Designing a nanobody against Hydra ARL14 effector protein-like

The target is ARL14 effector protein-like from Hydra vulgaris, possibly just one domain of it. The site spans helices and loops, mixing hydrophobic and polar side chains.

Target sequence: MNKILCTVGILSNDQSHKMVYTKSIGLKDLSSYSEKDRNLLLWRSGLSILNVNVKICLHHEQILLNRFANSQKNCIDPFKKHTTNINGGLREIDIQLAKDMCSIGIKTTPGFKMCPSCRKELVKK

Starting nanobody: QVQLVESGGGSVQAGGSLRLSCAASGNTLTVFAIGWFRQAPGKEREGVAALMLIGQTPYYADSVKGRFTVSLDNAKNTVYLQMNSLKPEDTALYYCAAWVSRDGLPPLDARAYQYWGQGTQVTVSA

Backbone model:
């Protein structure tokens, strides 16, 4: 007897699927999301589209889509120059900026945040 | 853990075309990117093209832009490198590689990639 499991939960060994409310909400196929949301779910979860029939529970949908950007409270410090956490003046990295940063070797995720100093340094690149 | 098998190499005259295939198998759940690298005799391995699987975003070395195209056939778990307008300087052993790490390196940097195929030879005659 196989339980239908959230693919993100399997990858992370997340115990959220043992909670009754997450089990009863049901699972969505990745194909049921818009292209933008599919890309965000994959990017933020670390899942590959290679050889994977991806199923997403409501819990992980909320974390990875609805709550993700708001949960990012600090600059990601992409240049590793901060000696303390920086939480002021933050701006969200959108999808296009994340792609641009990846092209120059700064692997990041849409919804992470950067402070003004890091944004200024990024423009010099 | 991730096995990669290249195919499609061979000999072609300058101006010709070849399509390389990179079939991925094994634990592919967390593969973020497939990259193509090449090494000619006496030269260092260099990045040629890469496909970030999220959104199928391609990256190319300047020397191949406009001539090479990387693409995915998800049903076959296979990434292709279409090589058009081939030049003798494209002659090399071509490797595909899989990026499963989350380290921040450029997509064409070989150090980003953890799993490698055995390579397929491409020879372009004048």

Every structure and outcome here is a computed estimate, not a measurement. Numbering runs sequentially along each chain, without an antibody scheme. Replacements are always in the binder, and the starting design, which has no reliable modelled pose, is the first current lead.

Round 1. Would changing leucine 105 to threonine, in CDR3, strengthen the binder's grip? Result: No, predicted binding stays roughly where it was. The smaller, polar side chain yields no dependable pose, and the starting design stays.

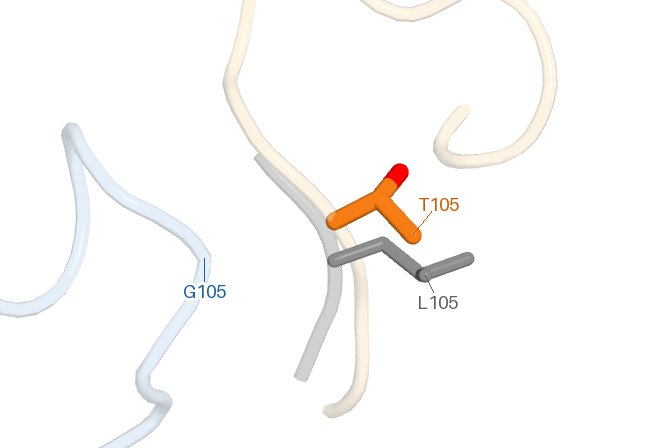
Leucine 105 to threonine near target Gly105, with the old side chain gray, the new one orange and target residues blue. Here and below, any dashes link polar atoms that lie close in one sampled model; the discussion ignores those that don't recur across predictions.

Round 2. Would a CDR1 variant with threonine 28 to tryptophan and leucine 29 to tryptophan be preferred? Result: No, the current lead is predicted to bind better. Without a trustworthy pose, no contact explains the loss.

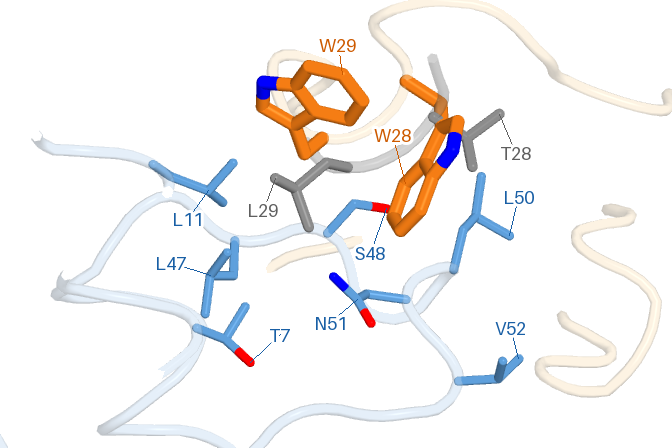
Threonine 28 and leucine 29 to tryptophan, with target Leu11, Leu47, Ser48 and Leu50.

Round 3. If CDR3 carried glycine 104 to aspartate, would binding get stronger? Result: No, it is expected to stay about the same. The added negative charge leaves the pose uncertain and is not kept.

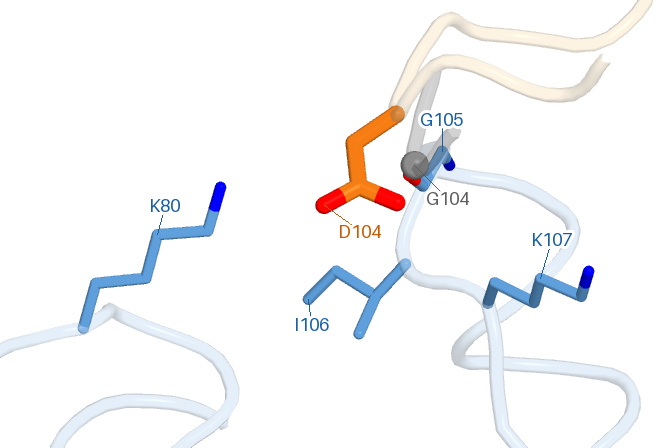
Glycine 104 to aspartate, with target Lys80, Gly105 and Lys107.

Round 4. Is a variant with valine 31 to glycine in CDR1 and proline 106 to valine in CDR3 predicted to bind more strongly? Result: No, it appears weaker. Both could loosen their loops, but no reliable pose supports that explanation.

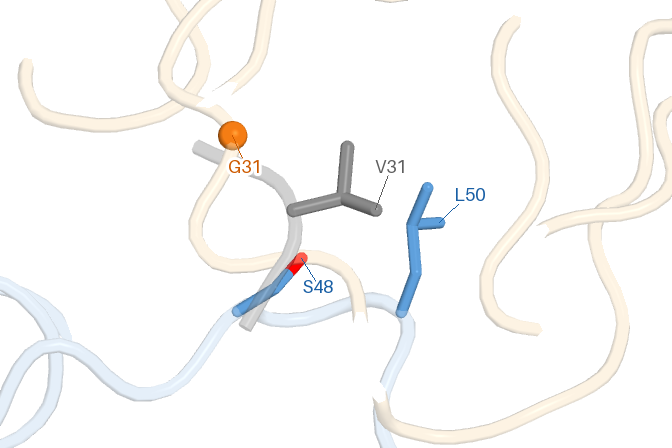
Valine 31 to glycine, with target Ser48 and Leu50.

Round 5. Is leucine 53 to isoleucine, in CDR2, harmful or helpful? Result: Harmful, by prediction. Only the side chain's branch point moves, and the uncertain pose leaves the cause open.

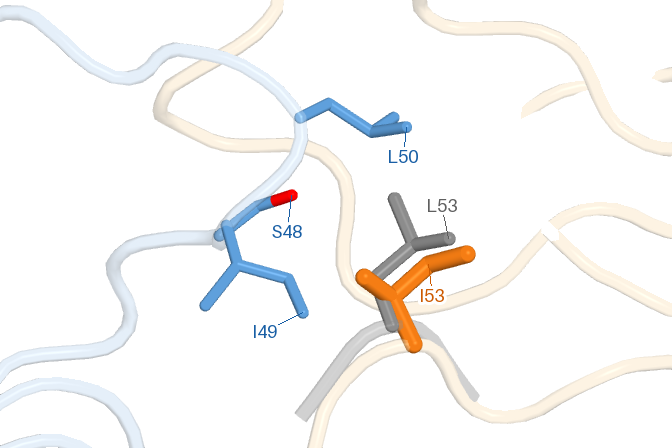
Leucine 53 to isoleucine, with target Ser48, Ile49 and Leu50.

Round 6. Does proline 106 to glycine, in CDR3, improve binding? Result: No, predicted binding is about the same. A freer backbone does not settle the pose, and the starting design still leads.

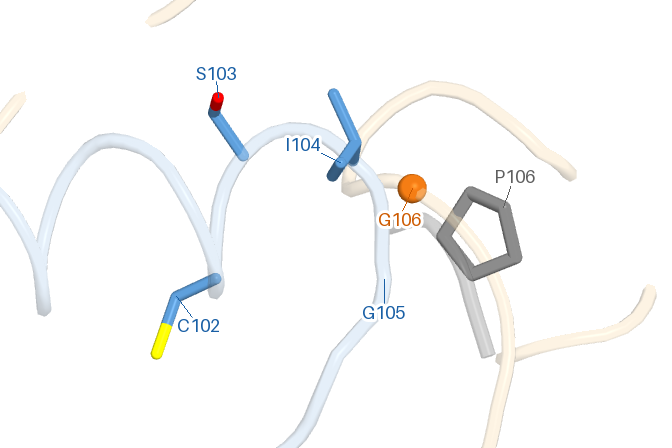
Proline 106 to glycine, with target Cys102 through Gly105.

Round 7. Would glycine 55 to phenylalanine, in CDR2, strengthen the grip? Result: Yes, predicted binding improves greatly, and this becomes the current lead. A credible pose appears, with the ring against target Lys36, Asn39, Leu40, Trp43, Ile95 and Lys99, and the binder's backbone hydrogen-bonded to Asn39. The ring probably anchors the nanobody in a pocket of hydrophobic side chains and lysine carbon stems.

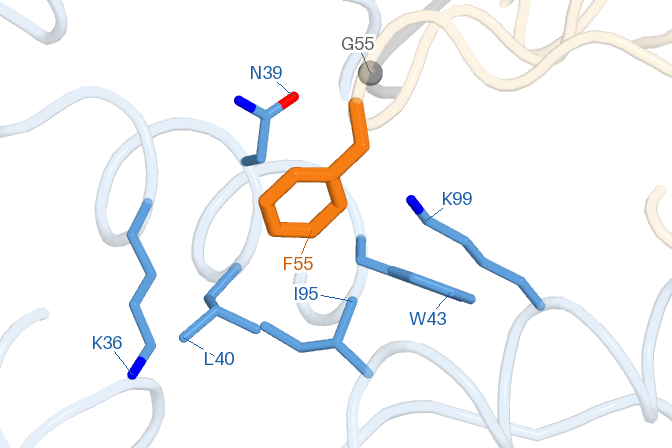
Glycine 55 to phenylalanine, with target Lys36, Asn39, Leu40, Trp43, Ile95 and Lys99.

Round 8. Would threonine 28 to leucine with leucine 29 to threonine be preferred? Binder Thr28 touches target Leu50, while Leu29 touches Leu47 and shares a backbone hydrogen bond with Ser48. Result: Yes, the variant is predicted to bind better, and both replacements carry forward. Leu28 still meets Leu50, and Thr29 keeps the bond but leaves Leu47; binder Phe55 loses Leu40. Pairing two leucines may help, though neither replacement is tested alone.

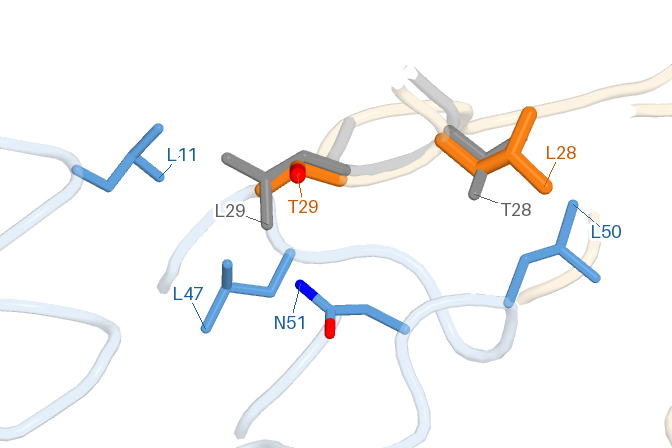
Threonine 28 to leucine and leucine 29 to threonine, with target Leu47, Leu50 and Asn51.

Round 9. With leucine 28 to tryptophan and phenylalanine 55 to glutamate, would binding get stronger? The leucine rests on target Leu50, and the phenylalanine fills the Trp43 pocket. Result: No, it is predicted to weaken sharply, and the lead stands. The pose becomes unreliable again. A carboxylate probably suits this greasy pocket poorly despite the lysines, though the tryptophan may share the blame.

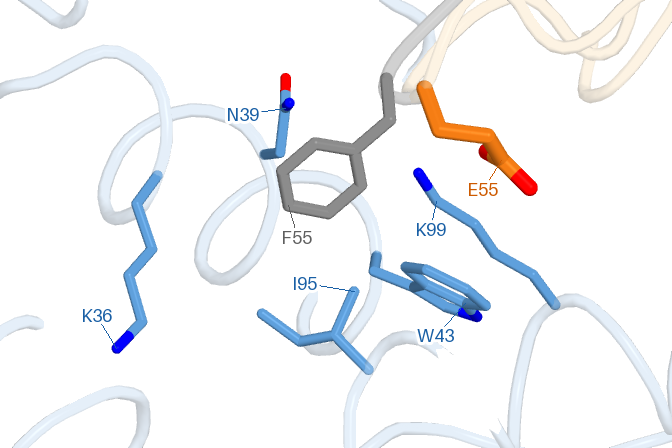
Phenylalanine 55 to glutamate, with target Lys36, Trp43, Ile95 and Lys99.

Round 10. Is leucine 53 to alanine with tyrosine 59 to tryptophan, both in CDR2, predicted to bind more strongly? The leucine contacts target Ile49 and Leu50; the tyrosine touches Ser103 and hydrogen-bonds to the Lys99 backbone. Result: No, it appears far weaker and is dropped. Ala53 meets Leu42 and Ile49 but loses Leu50, while Trp59 leans on Lys99 and bonds to Ser103 instead. New CDR1 backbone bonds form, but target Leu11 and Lys36 lose contacts, suggesting a shifted, poorer fit.

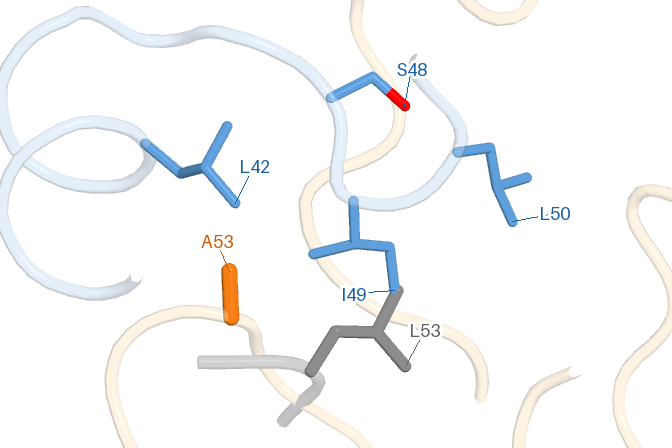
Leucine 53 to alanine, with target Leu42, Ile49 and Leu50.

Round 11. Are alanine 33 to methionine, in CDR1, and isoleucine 54 to valine, in CDR2, harmful or helpful? The alanine has no steady contact; the isoleucine lies against target Leu42 and Trp43. Result: Helpful, by prediction, and both join the current lead. Val54 keeps those partners, and Met33 grazes Cys102. Elsewhere, binder Phe55 regains Leu40, Tyr59 reaches Cys102 and Arg102 meets Lys107. The pair may let the whole face seat more closely.

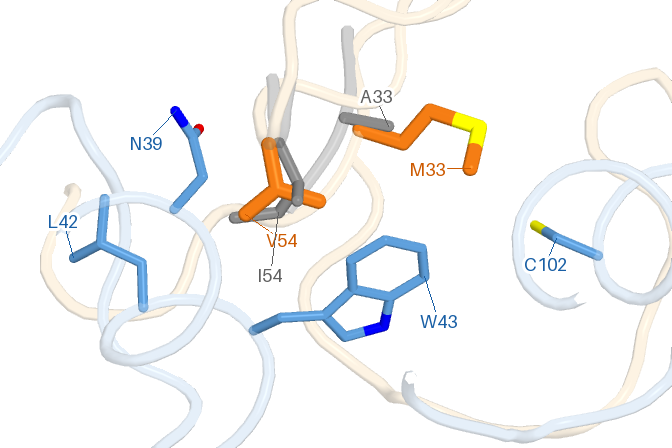
Isoleucine 54 to valine and alanine 33 to methionine, with target Leu42, Trp43 and Cys102.

Round 12. Does threonine 30 to serine with threonine 57 to tryptophan improve binding? These threonines touch target Leu11 and Lys99, respectively. Result: No, predicted binding falls, and the lead is unchanged. Ser30 trades Leu11 for a hydrogen bond to the Gly46 backbone. Trp57 spreads over Trp43, Ile95 and Lys99, possibly crowding its neighbours, since binder Val54 loses Trp43, Phe55 loses Lys36 and Leu53 loses Ile49.

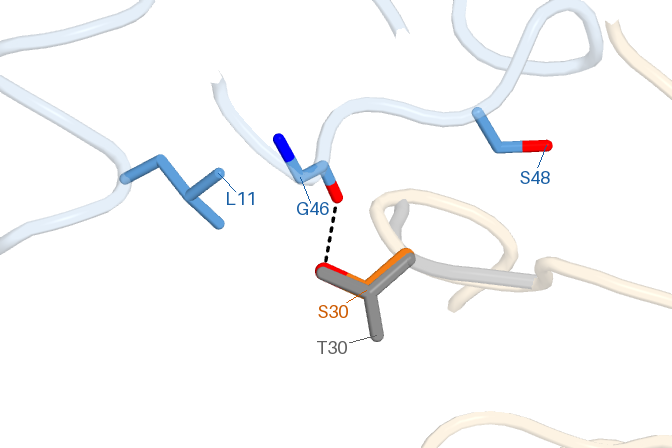
Threonine 30 to serine, with target Leu11, Gly46 and Ser48.

Round 13. Would threonine 30 to asparagine with phenylalanine 55 to glycine strengthen the grip? The threonine contacts target Leu11, and the ring occupies the Trp43 pocket. Result: No, the predicted grip is much weaker, so neither is kept. Asn30 only brushes Gly46 and Ser48, and Gly55 retains just the backbone bond to Asn39. Emptying the pocket is the likeliest cause, given round 7.

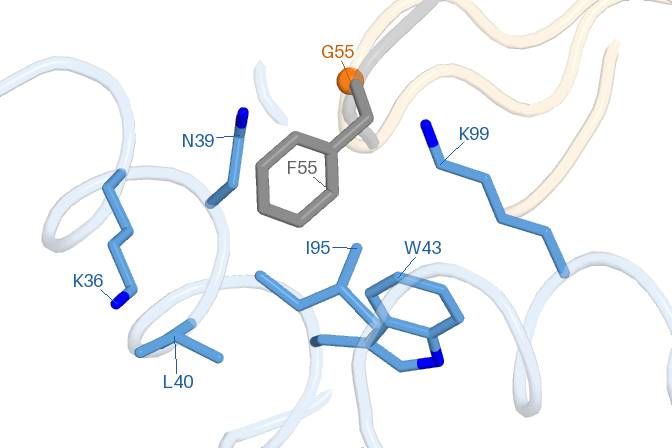
Phenylalanine 55 to glycine, with target Asn39, Trp43, Ile95 and Lys99.

Round 14. Would threonine 29 to aspartate with proline 106 to glutamine be preferred? The threonine bonds through its backbone to target Ser48 and now also Asn51, which it rests against; the proline touches Gly105. Result: No, neither design is predicted to bind better, and the lead stays. Asp29 still bonds to both partners, Gln106 moves to Ile104, and binder Arg102 loses Lys107. These positions seem tolerant of polar side chains.

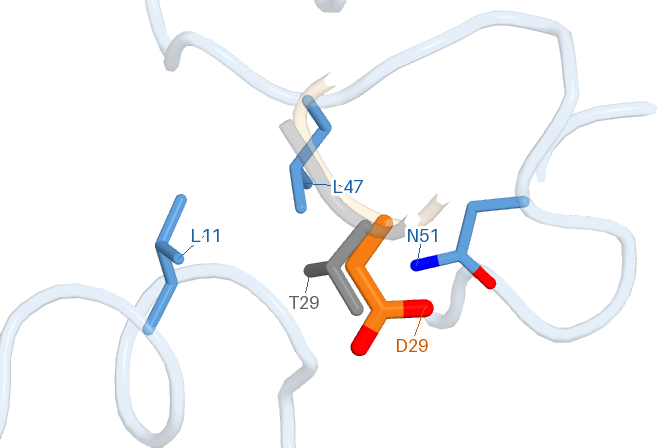
Threonine 29 to aspartate, with target Leu11, Leu47 and Asn51.

Round 15. With valine 54 to isoleucine and phenylalanine 55 to alanine, would binding get stronger? The valine contacts target Leu42 and Trp43, beside the ring's pocket. Result: No, it is expected to weaken, and both are discarded. Ile54 adds Asn39, but Ala55 only skims Asn39 and Lys99. A methyl group probably cannot replace the ring's surface.

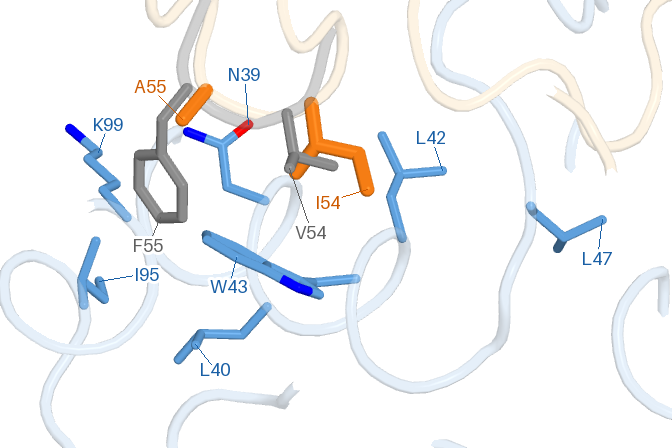
Phenylalanine 55 to alanine and valine 54 to isoleucine, with target Asn39, Leu42, Trp43 and Lys99.

Round 16. Is threonine 30 to phenylalanine with leucine 53 to asparagine predicted to bind more strongly? The threonine touches target Leu11; the leucine covers Ile49 and Leu50. Result: No, it appears weaker, and the lead holds. Phe30 keeps Leu11 and adds Gly46, while Asn53 keeps Ile49 and bonds to Ser48 but loses Leu50. That polar bond may not repay the lost hydrophobic contact, although either replacement could be responsible.

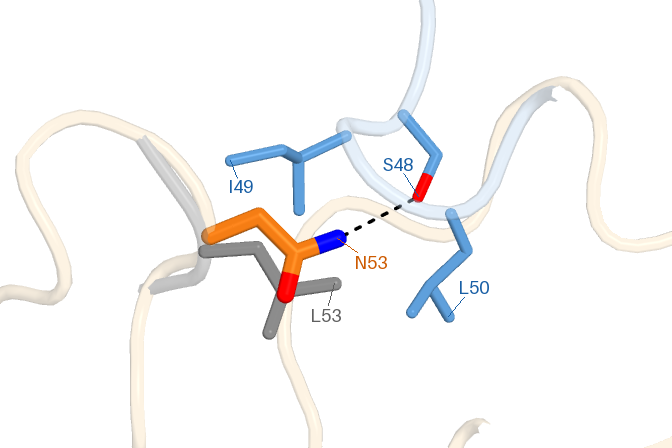
Leucine 53 to asparagine, with target Ser48, Ile49 and Leu50.

Round 17. Is threonine 29 to alanine harmful or helpful? The threonine engages target Ser48 and Asn51. Result: Neither; it is predicted to be roughly neutral and is not adopted. Ala29 loses Asn51 but keeps the backbone bond to Ser48, suggesting that the main chain matters most here.

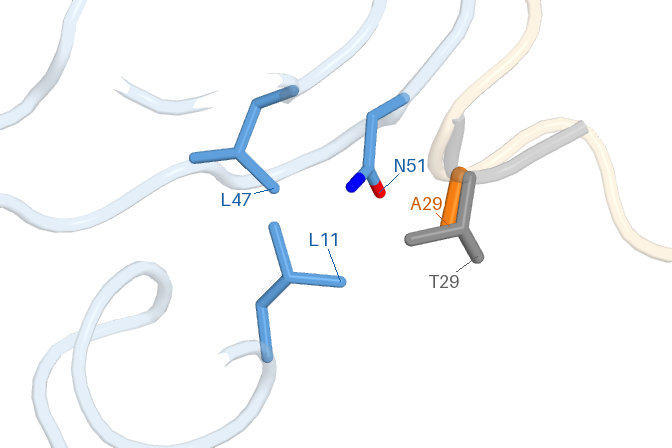
Threonine 29 to alanine, with target Leu11, Leu47 and Asn51.

Round 18. Does leucine 28 to serine with phenylalanine 55 to methionine improve binding? The leucine meets target Leu50, and the phenylalanine sits in the Trp43 pocket. Result: No, predicted binding drops steeply, and the lead remains. Ser28 still touches Leu50. Met55 reaches Asn39, Trp43 and Lys99 but loses Lys36, Leu40, Ile95 and the backbone bond. A flexible chain may substitute poorly for a flat ring, but alanine's pairing in round 15 costs less, so the serine may contribute too.

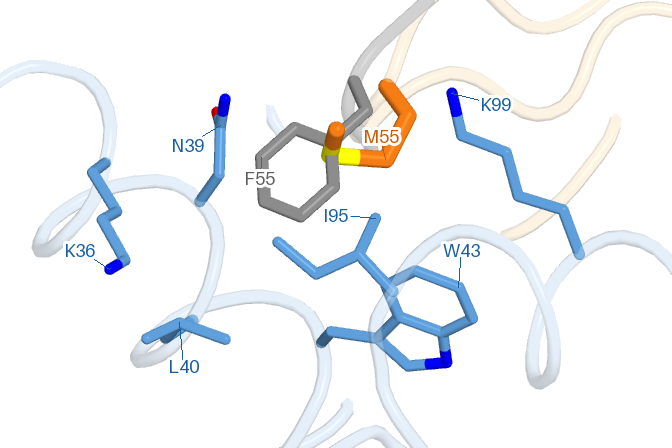
Phenylalanine 55 to methionine, with target Asn39, Leu40, Trp43, Ile95 and Lys99.

The best design comes from round 11 and carries Leu28, Thr29, Met33, Val54 and Phe55. It has a confidently modelled interface and is predicted to bind far better than the start.

Final nanobody: QVQLVESGGGSVQAGGSLRLSCAASGNLTTVFMIGWFRQAPGKEREGVAALMLVFQTPYYADSVKGRFTVSLDNAKNTVYLQMNSLKPEDTALYYCAAWVSRDGLPPLDARAYQYWGQGTQVTVSA

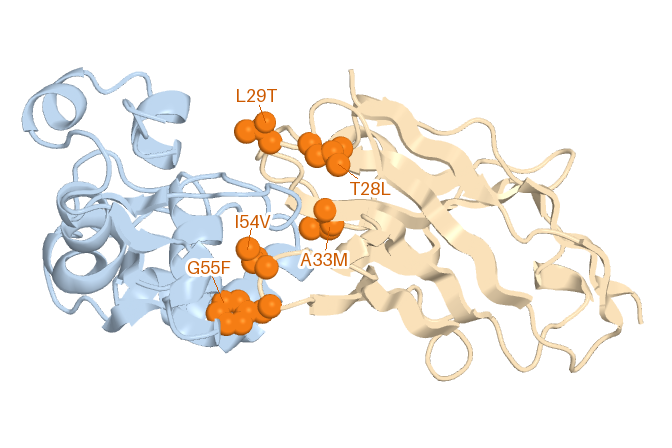
The final complex, with the target pale blue, the binder pale orange and side chains that differ from the start as orange spheres.

What does this target want? Above all, the predictions favor phenylalanine at binder position 55, in the pocket around target Trp43, Ile95 and Lys99. Beside it, they favor aliphatic side chains: Val54 against target Leu42 and Trp43, Leu53 against Ile49 and Leu50, and Leu28 against Leu50. Position 29 bonds to target Ser48 through its backbone and tolerates threonine, aspartate or alanine. Binder Thr30 on Leu11, Tyr59 bonded to the Lys99 backbone, and Met33 are also worth keeping, though their evidence comes only from paired replacements.

With the same caution about pairs, the predictions argue against small, charged or flexible residues at 55, small or polar ones at 53, and tryptophan at 28, 57 or 59.